# Design review: a minibinder against a Paenibacillus SnoaL-like protein

The target is a SnoaL-like domain-containing protein from Paenibacillus.

Target sequence: MIHVVSEKIAALAAAYNAVWNEPDAGLRRKAIEDLWTEAAIHCTDTREEKGHDAIEARIVEAFDKFVDKGSYTFEPLNNVSHHHGVIRLGWVMVPSGGGKTLGAGTVFILLSEDGRIARDYQFTDEV

Starting binder: MESILEIAAALLIRMLRRGYISRRMAYYLLYHAIGRVMRYLRRLWKKSGDEVVRRYLRRFRRLRRRVRRELRRQDDDDRDDRD

Backbone model:
Amino acid sequence: MIHVVSEKIAALAAAYNAVWNEPDAGLRRKAIEDLWTEAAIHCTDTREEKGHDAIEARIVEAFDKFVDKGSYTFEPLNNVSHHHGVIRLGWVMVPSGGGKTLGAGTVFILLSEDGRIARDYQFTDEV
Amino acid sequence: MESILEIAAALLIRMLRRGYISRRMAYYLLYHAIGRVMRYLRRLWKKSGDEVVRRYLRRFRRLRRRVRRELRRQDDDDRDDRD
Repeated sequence: MIHVVSEKIAALAAAYNAVWNEPDAGLRRKAIEDLWTEAAIHCTDTREEKGHDAIEARIVEAFDKFVDKGSYTFEPLNNVSHHHGVIRLGWVMVPSGGGKTLGAGTVFILLSEDGRIARDYQFTDEV
Repeated sequence: MESILEIAAALLIRMLRRGYISRRMAYYLLYHAIGRVMRYLRRLWKKSGDEVVRRYLRRFRRLRRRVRRELRRQDDDDRDDRD
């Protein structure tokens, strides 16, 4: 048995990371519906997006700007932790072809009782 | 390379048996895992030009396409059930 935060939390963190890099609109939307509750709120320092439609729009915006046009990938830092219904995870933005980290951040995910994301907060970190 | 995906698949199967993830989520995470391995192989290929790496990259590309097709099929079945 791999000693991770828990297997369920690890799977959720992996799917969270995956959705930001997902080019297939249909697969992306289904993943969003599986991960966030219907009333979920996604936050950054300048954004507050409520519900699946708004969250999808934010994810598409980031994908279009950084993954598609920018040729970057959002990669996990393997630093997932969880306590009291809150997941903390880190990510870096790196060129898809390899190279130096261009961006980094930390996400706090507050889970609902059903195990889906009720709220998530993205923070930008210095690289 | 193939052993990394075998380990990932075994973990996903265990999670599925325990009810931690849905069948669709297991396929999506596998699809994602193959994508990460392919990014790694593309970087190796660019660096080395090694034909063995290129052959693995082609094999994983085909596998990922099959998994994507299955995910899309599952999504179509869900839509049909709603109609």

Nothing here is measured; every structure and outcome is a computed prediction.

## Contacts along the target's helices

Round 1 mutates the binder's Arg18 to Asn, Arg24 to Gly, Leu29 to Tyr and Arg72 to Trp. Arg18 and Arg72 form salt bridges with target Glu7 and Asp24, Arg24 sits near the like charge of target Lys30, and Leu29 covers target Ala11, Ala14 and Ala15. Under these mutations, predicted affinity moves sharply downward. The model finds no reliable placement, so lost charge pairs and crowding at the alanines are only possible causes.

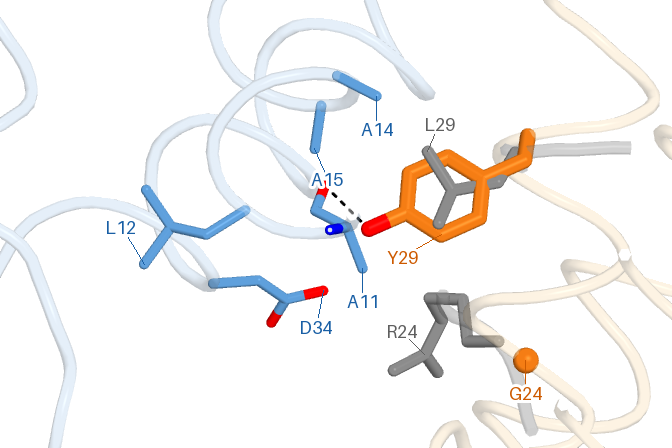
Leu29 to Tyr and Arg24 to Gly near target Ala11, Ala14, Ala15 and Asp34, with old side chains gray, new ones orange and target residues blue. In every panel, a dashed line is a polar contact in that particular model; the text counts only contacts that most of the models share.

Round 2 changes Met15 to Leu in helix 1 and Tyr28 to Phe in helix 2. Met15 touches target Glu7, while Tyr28 lies against target Ala18 and Ala31 and hydrogen-bonds to Glu22. Against the starting design, the pair likely wins on binding and becomes the running best. Leu15 still meets Glu7. Phe28 keeps both alanines and rests against target Val19 and Glu22, and binder His32 now hydrogen-bonds to that glutamate. This largely nonpolar site may prefer a ring without a hydroxyl, though neither mutation is tested alone.

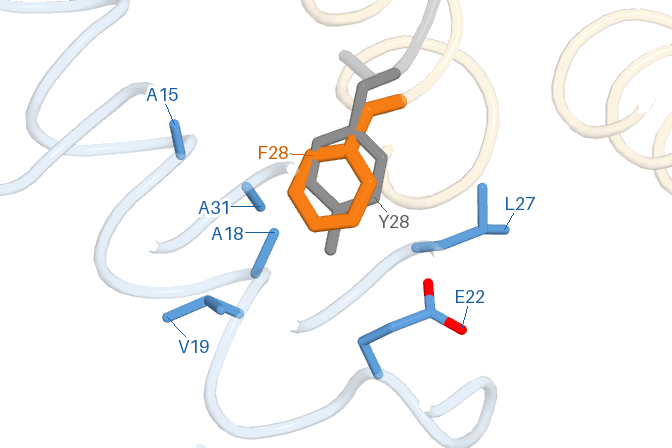
Tyr28 to Phe among target Ala18, Val19, Glu22 and Ala31.

Round 3 makes Arg14 to Leu, Arg18 to Lys, Ser22 to Thr and Arg82 to Tyr. Arg14 and Arg18 pair with target Glu7, loop residue Ser22 grazes target Asp34, and Arg82 has no lasting partner. Modelled in complex, the variant is seemingly a weaker binder. Neither Leu14 nor Lys18 holds Glu7, while positions 22 and 82 change little. The lost salt bridges are the likely cost, and lysine may lack the necessary reach.

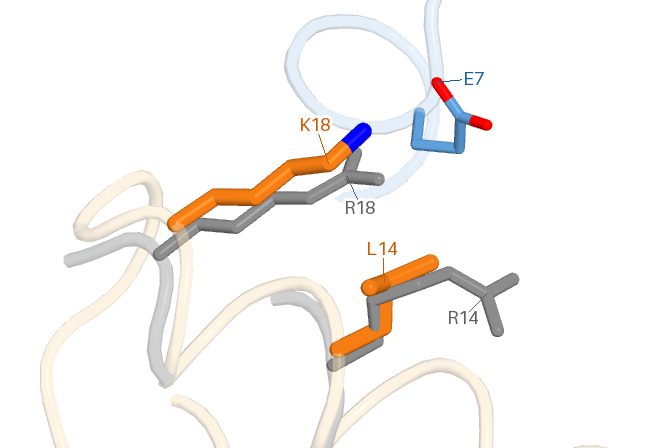
Arg18 to Lys and Arg14 to Leu beside target Glu7.

## The flanks around target Glu75, Gly97 and Glu7

Round 4 changes Leu29, Arg39 and Arg43 to Gln, and Leu71 to Gly. On the target, Leu29 touches Ala14 and Ala15, Arg39 meets Thr73 and Glu75, Arg43 lies along Gly97 and Gly98, and Leu71 contacts Leu27. Introducing these mutations greatly decreases predicted affinity. No dependable complex emerges, perhaps because nonpolar contacts and a salt bridge are removed together.

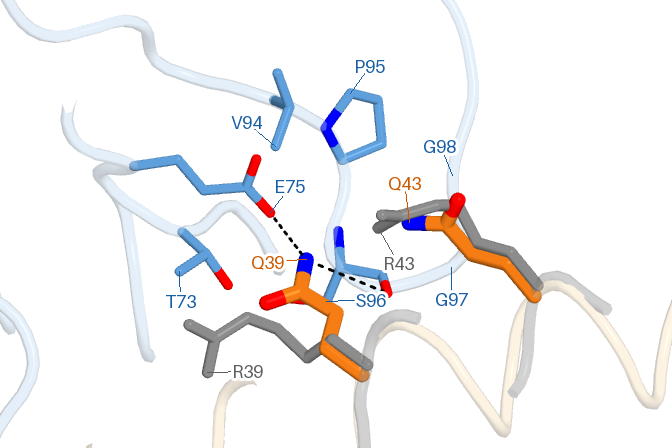
Arg39 to Gln and Arg43 to Gln near target Thr73, Glu75, Gly97 and Gly98.

Round 5 mutates Leu15, which leans on target Glu7, to Tyr. Put simply, the binder is predicted to stick less tightly. Tyr15 keeps Glu7 and reaches target Ala11, but binder Leu11 loses Glu7 as binder Tyr20 gains it. The ring may disturb its neighbours more than the added contact is worth.

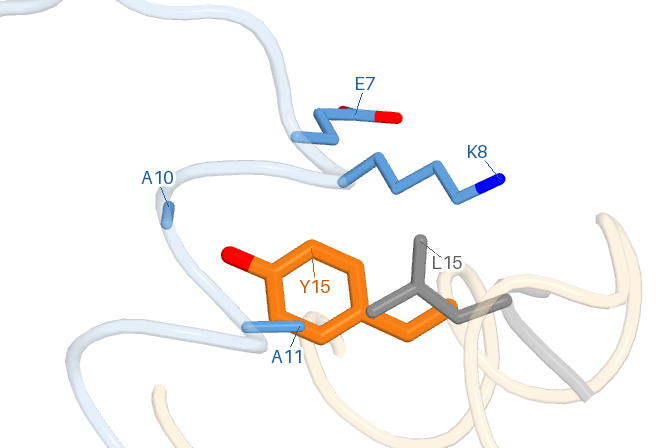
Leu15 to Tyr beside target Glu7, Lys8, Ala10 and Ala11.

Round 6 changes Lys46 to Arg, where helix 2 just brushes target Gly97. Under this mutation, computed affinity does not appreciably move. Arg46 rests on Gly97 and hydrogen-bonds to its backbone, but such a peripheral bond may merely replace one to water. Lys46 stays.

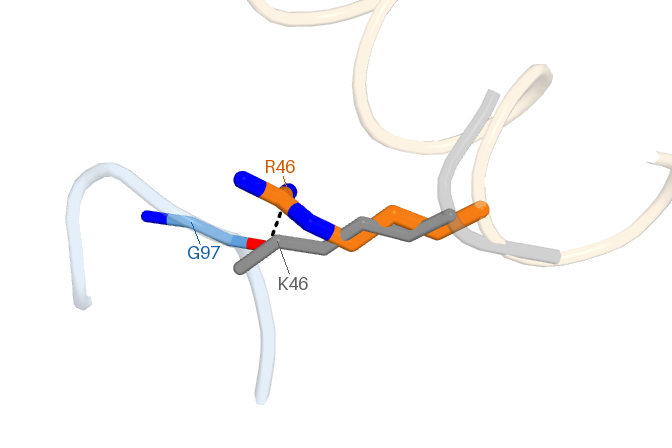
Lys46 to Arg next to target Gly97.

Round 7 makes Ile4 to Val, at a helix 1 position with no persistent target contact. Against the running best, it likely ties on binding and is not kept. Val4 is equally uninvolved, and a salt bridge appearing between binder Asp75 and target Lys30 brings no evident benefit.

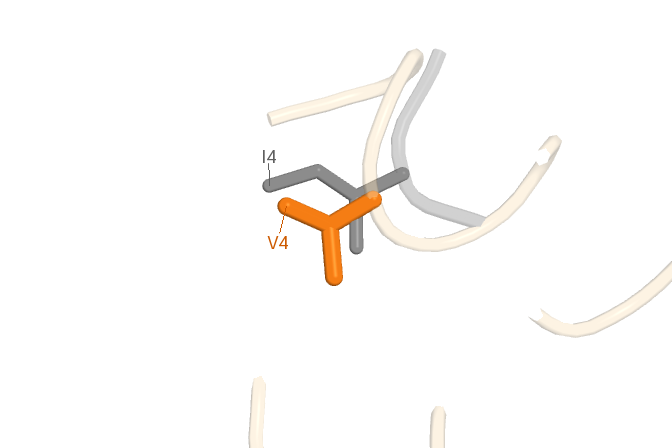
Ile4 to Val, with no target residue near enough to draw.

## Helix 2 over the target's alanines

Round 8 combines Arg14 to Leu, Arg18 to His, Met25 to Lys and Leu29 to Thr. The arginines pair with target Glu7, Met25 touches target Ala15 and Asp34, and Leu29 covers target Ala14 and Ala15. The modelled variant is seemingly a much weaker binder. Its position is uncertain, but it plausibly suffers both from removing salt bridges and from presenting polar groups to methyl groups.

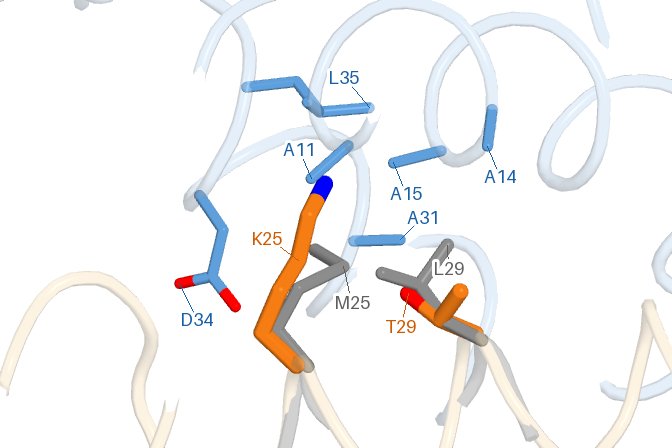
Met25 to Lys and Leu29 to Thr, overlaid on the earlier design's pose, near target Ala11, Ala14, Ala15 and Asp34.

Round 9 makes Met25 to Asn, Leu29 to Trp, His32 to Ile and Leu71 to Ile. Met25 and Leu29 share target Ala15, His32 meets target Ala18, Asn21 and Glu22, and Leu71 touches target Leu27. Introducing the set lowers expected affinity steeply. The model cannot settle on a complex. Changing three successive turns of helix 2 probably spoils its fit, but no single mutation can be blamed.

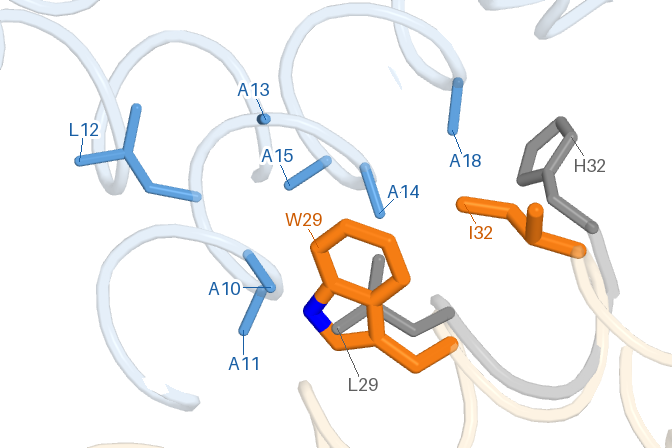
Leu29 to Trp and His32 to Ile, overlaid on the earlier design's pose, near target Ala11, Ala14, Ala15 and Ala18.

Round 10 changes only Phe28 to Val, replacing the ring that contacts target Ala18, Val19, Glu22 and Ala31. In short, the binder is predicted to stick far less tightly. No trustworthy placement remains. Valine is nonpolar too, but is probably too short to span this site, and its branching suits a helix less well.

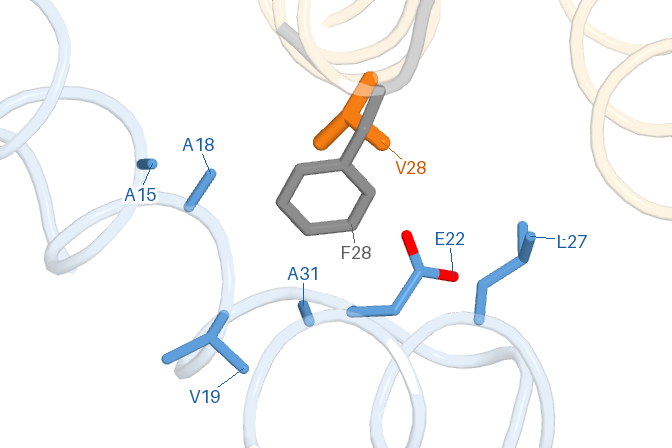
Phe28 to Val among target Ala18, Val19, Glu22 and Ala31.

Round 11 pairs Leu29 to Trp, over target Ala14 and Ala15, with Arg72 to Ser, at the salt bridge to target Asp24. Under these mutations, modelled affinity falls a long way. Trp29 retains only Ala14, and Ser72 has no stable partner, although binder Arg68 picks up Asp24. That substitute bridge suggests the bulky indole is the greater problem, without proving it.

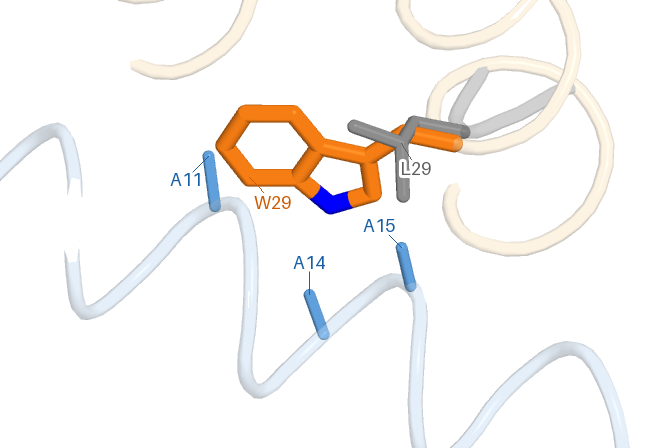
Leu29 to Trp against target Ala11, Ala14 and Ala15.

## The surface around target Leu27 and Lys30

Round 12 mutates Arg24 to Phe, near the start of helix 2. The arginine pairs with target Asp34 but also presses against the positively charged target Lys30. Against the running best, this mutation likely wins on binding, and it is carried forward. Phe24 settles on target Leu27, Lys30 and Ala31, while binder Asp75 and Asp78 gain contact with Leu27 and Lys30 respectively. Relieving repulsion and covering nonpolar surface apparently outweigh the lost salt bridge.

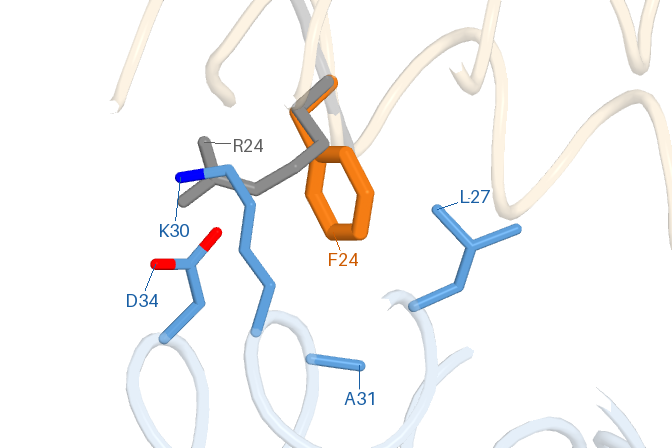
Arg24 to Phe beside target Leu27, Lys30, Ala31 and Asp34.

Round 13 changes Arg82 to Asn near the binder's C-terminus, where the arginine only skims target Glu33. Modelled with the target, the variant seems no different as a binder and is set aside. Asn82 makes no regular contact. The distant bridge from binder Arg36 to target Glu75 also lapses, for no clear reason.

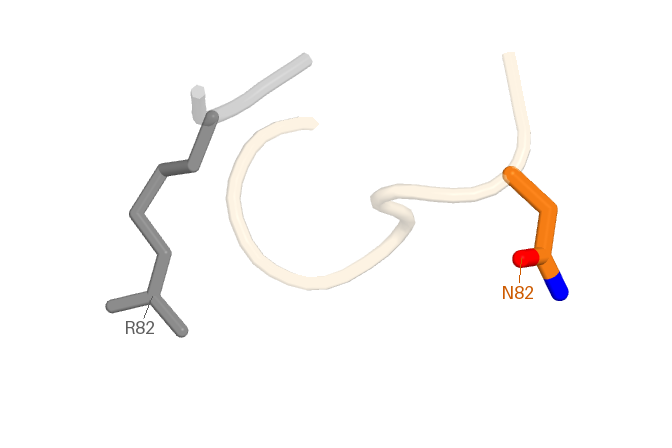
Arg82 to Asn, with the old binder overlaid on the new pose and no target residue close enough to draw.

Round 14 makes Ser3 to Glu, away from the interface, and Arg72 to His, at the bridge to target Asp24. Introducing both leaves predicted affinity about unchanged, and neither is kept. Glu3 finds no partner, and His72 touches target Leu27 instead of Asp24. Either the bridge contributes little or the new contact compensates.

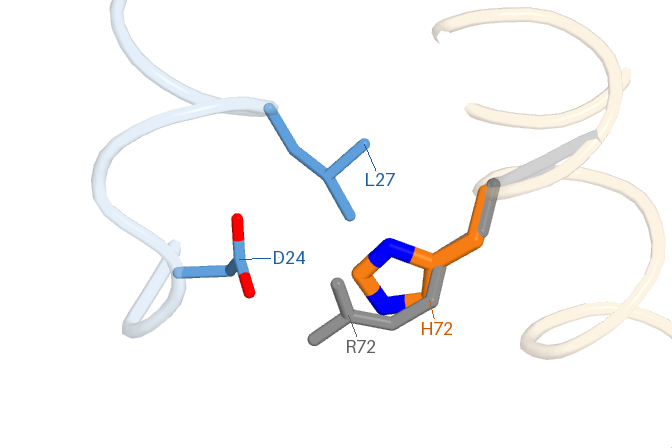
Arg72 to His near target Asp24 and Leu27.

Round 15 combines Ser22 to Glu with Phe28 to Tyr. Ser22 lies at the edge of target Asp34, and Phe28 contacts target Ala18, Val19, Glu22 and Ala31. Put simply, the binder is expected to hold on far less tightly. Tyr28 regains its hydrogen bond to target Glu22 but loses Val19, and binder Arg68 loses a salt bridge to the same glutamate. This fits the preference for Phe suggested by round 2. However, the binder's new Glu22, though it makes no lasting contact, could also be repelled by target Asp34.

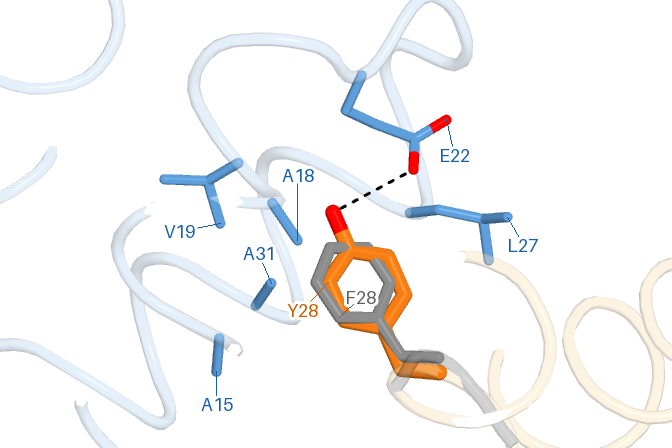
Phe28 to Tyr among target Ala18, Val19, Glu22 and Ala31.

## The target helix from Glu7 to Ala15

Round 16 mutates Leu11 to Arg, where helix 1 touches target Glu7. Under this mutation, predicted affinity holds roughly level, so the running best stands. Arg11 lies against Glu7 without forming a salt bridge. Binder Leu15 gains target Lys8 while binder Arg18 loses its bridge to Glu7, changes that may cancel.

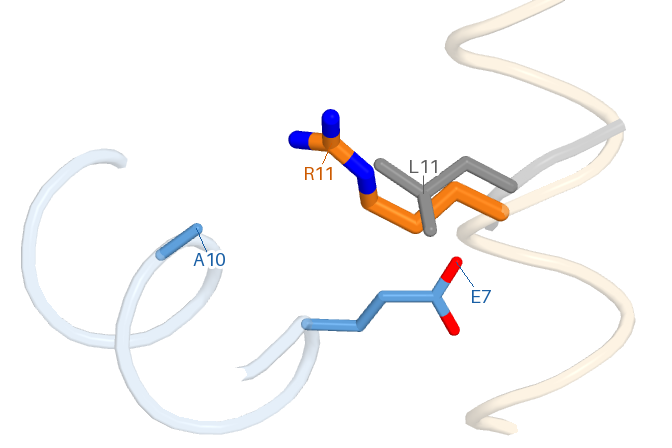
Leu11 to Arg beside target Glu7 and Ala10.

Round 17 makes Leu11 to Arg, Tyr20 to Glu, Leu29 to Ile and Asp80 to Arg. On the target, Leu11 touches Glu7, Tyr20 touches Lys8, and Leu29 covers Ala11, Ala14 and Ala15; binder Asp80 has no regular partner. Against the running best, the combination likely wins on binding and is adopted.

Arg11 now reaches target Ala10 as well as Glu7, with Arg18's bridge intact. Ile29 keeps Ala11 and Ala15, Glu20 only grazes Lys8, and Arg80 stays out of contact. Isoleucine may fit the alanines well, and Glu20 may feel some attraction to Lys8, but the contacts do not clearly explain the gain. Arg11 alone is neutral, and the other mutations are not isolated.

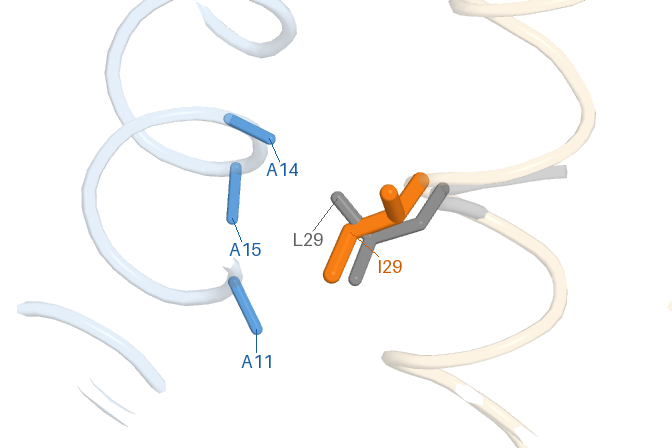
Leu29 to Ile against target Ala11, Ala14 and Ala15.

## The whole interface

The round 17 design is the best overall, with a confidently modelled interface and far better predicted binding than the start. It carries Leu11 to Arg, Met15 to Leu, Tyr20 to Glu, Arg24 to Phe, Tyr28 to Phe, Leu29 to Ile and Asp80 to Arg.

Final binder: MESILEIAAARLIRLLRRGEISRFMAYFILYHAIGRVMRYLRRLWKKSGDEVVRRYLRRFRRLRRRVRRELRRQDDDDRRDRD

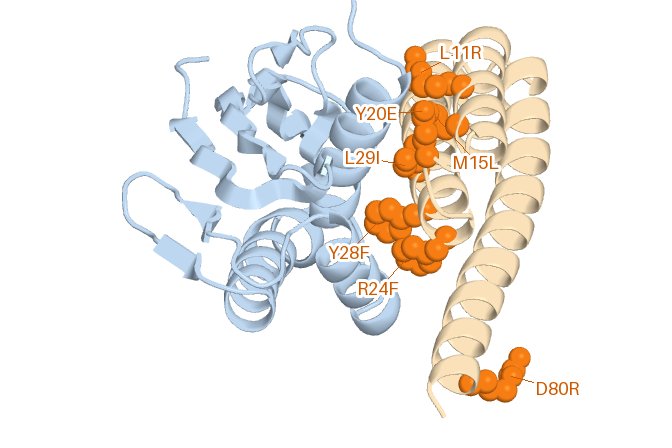
The final complex, with the target pale blue, the binder pale orange and side chains that differ from the start as orange spheres.

The predictions favor a nonpolar centre on binder helix 2. The clearest evidence, from single mutations, supports Phe24 against target Leu27, Lys30 and Ala31, and Phe28 against target Ala18, Val19 and Ala31. At binder position 29, Leu or Ile suits the target's alanines. Every variant with Tyr, Trp, Gln or Thr there fares far worse, though always alongside other mutations. Binder Met25 and His32 complete this face but are not tested alone.

Around that centre, the predictions favor keeping binder Arg14 and Arg18 on target Glu7, with Leu rather than Tyr at position 15. Binder Arg36 and Arg39 pair with target Glu75, although their individual worth is unknown. The changes tried at binder positions 3, 4, 46 and 82 offer no predicted gain. The things to avoid are a positive charge at position 24, a small side chain and probably a hydroxyl at 28, bulky rings or polar groups at 29, and leaving target Glu7 without its arginines.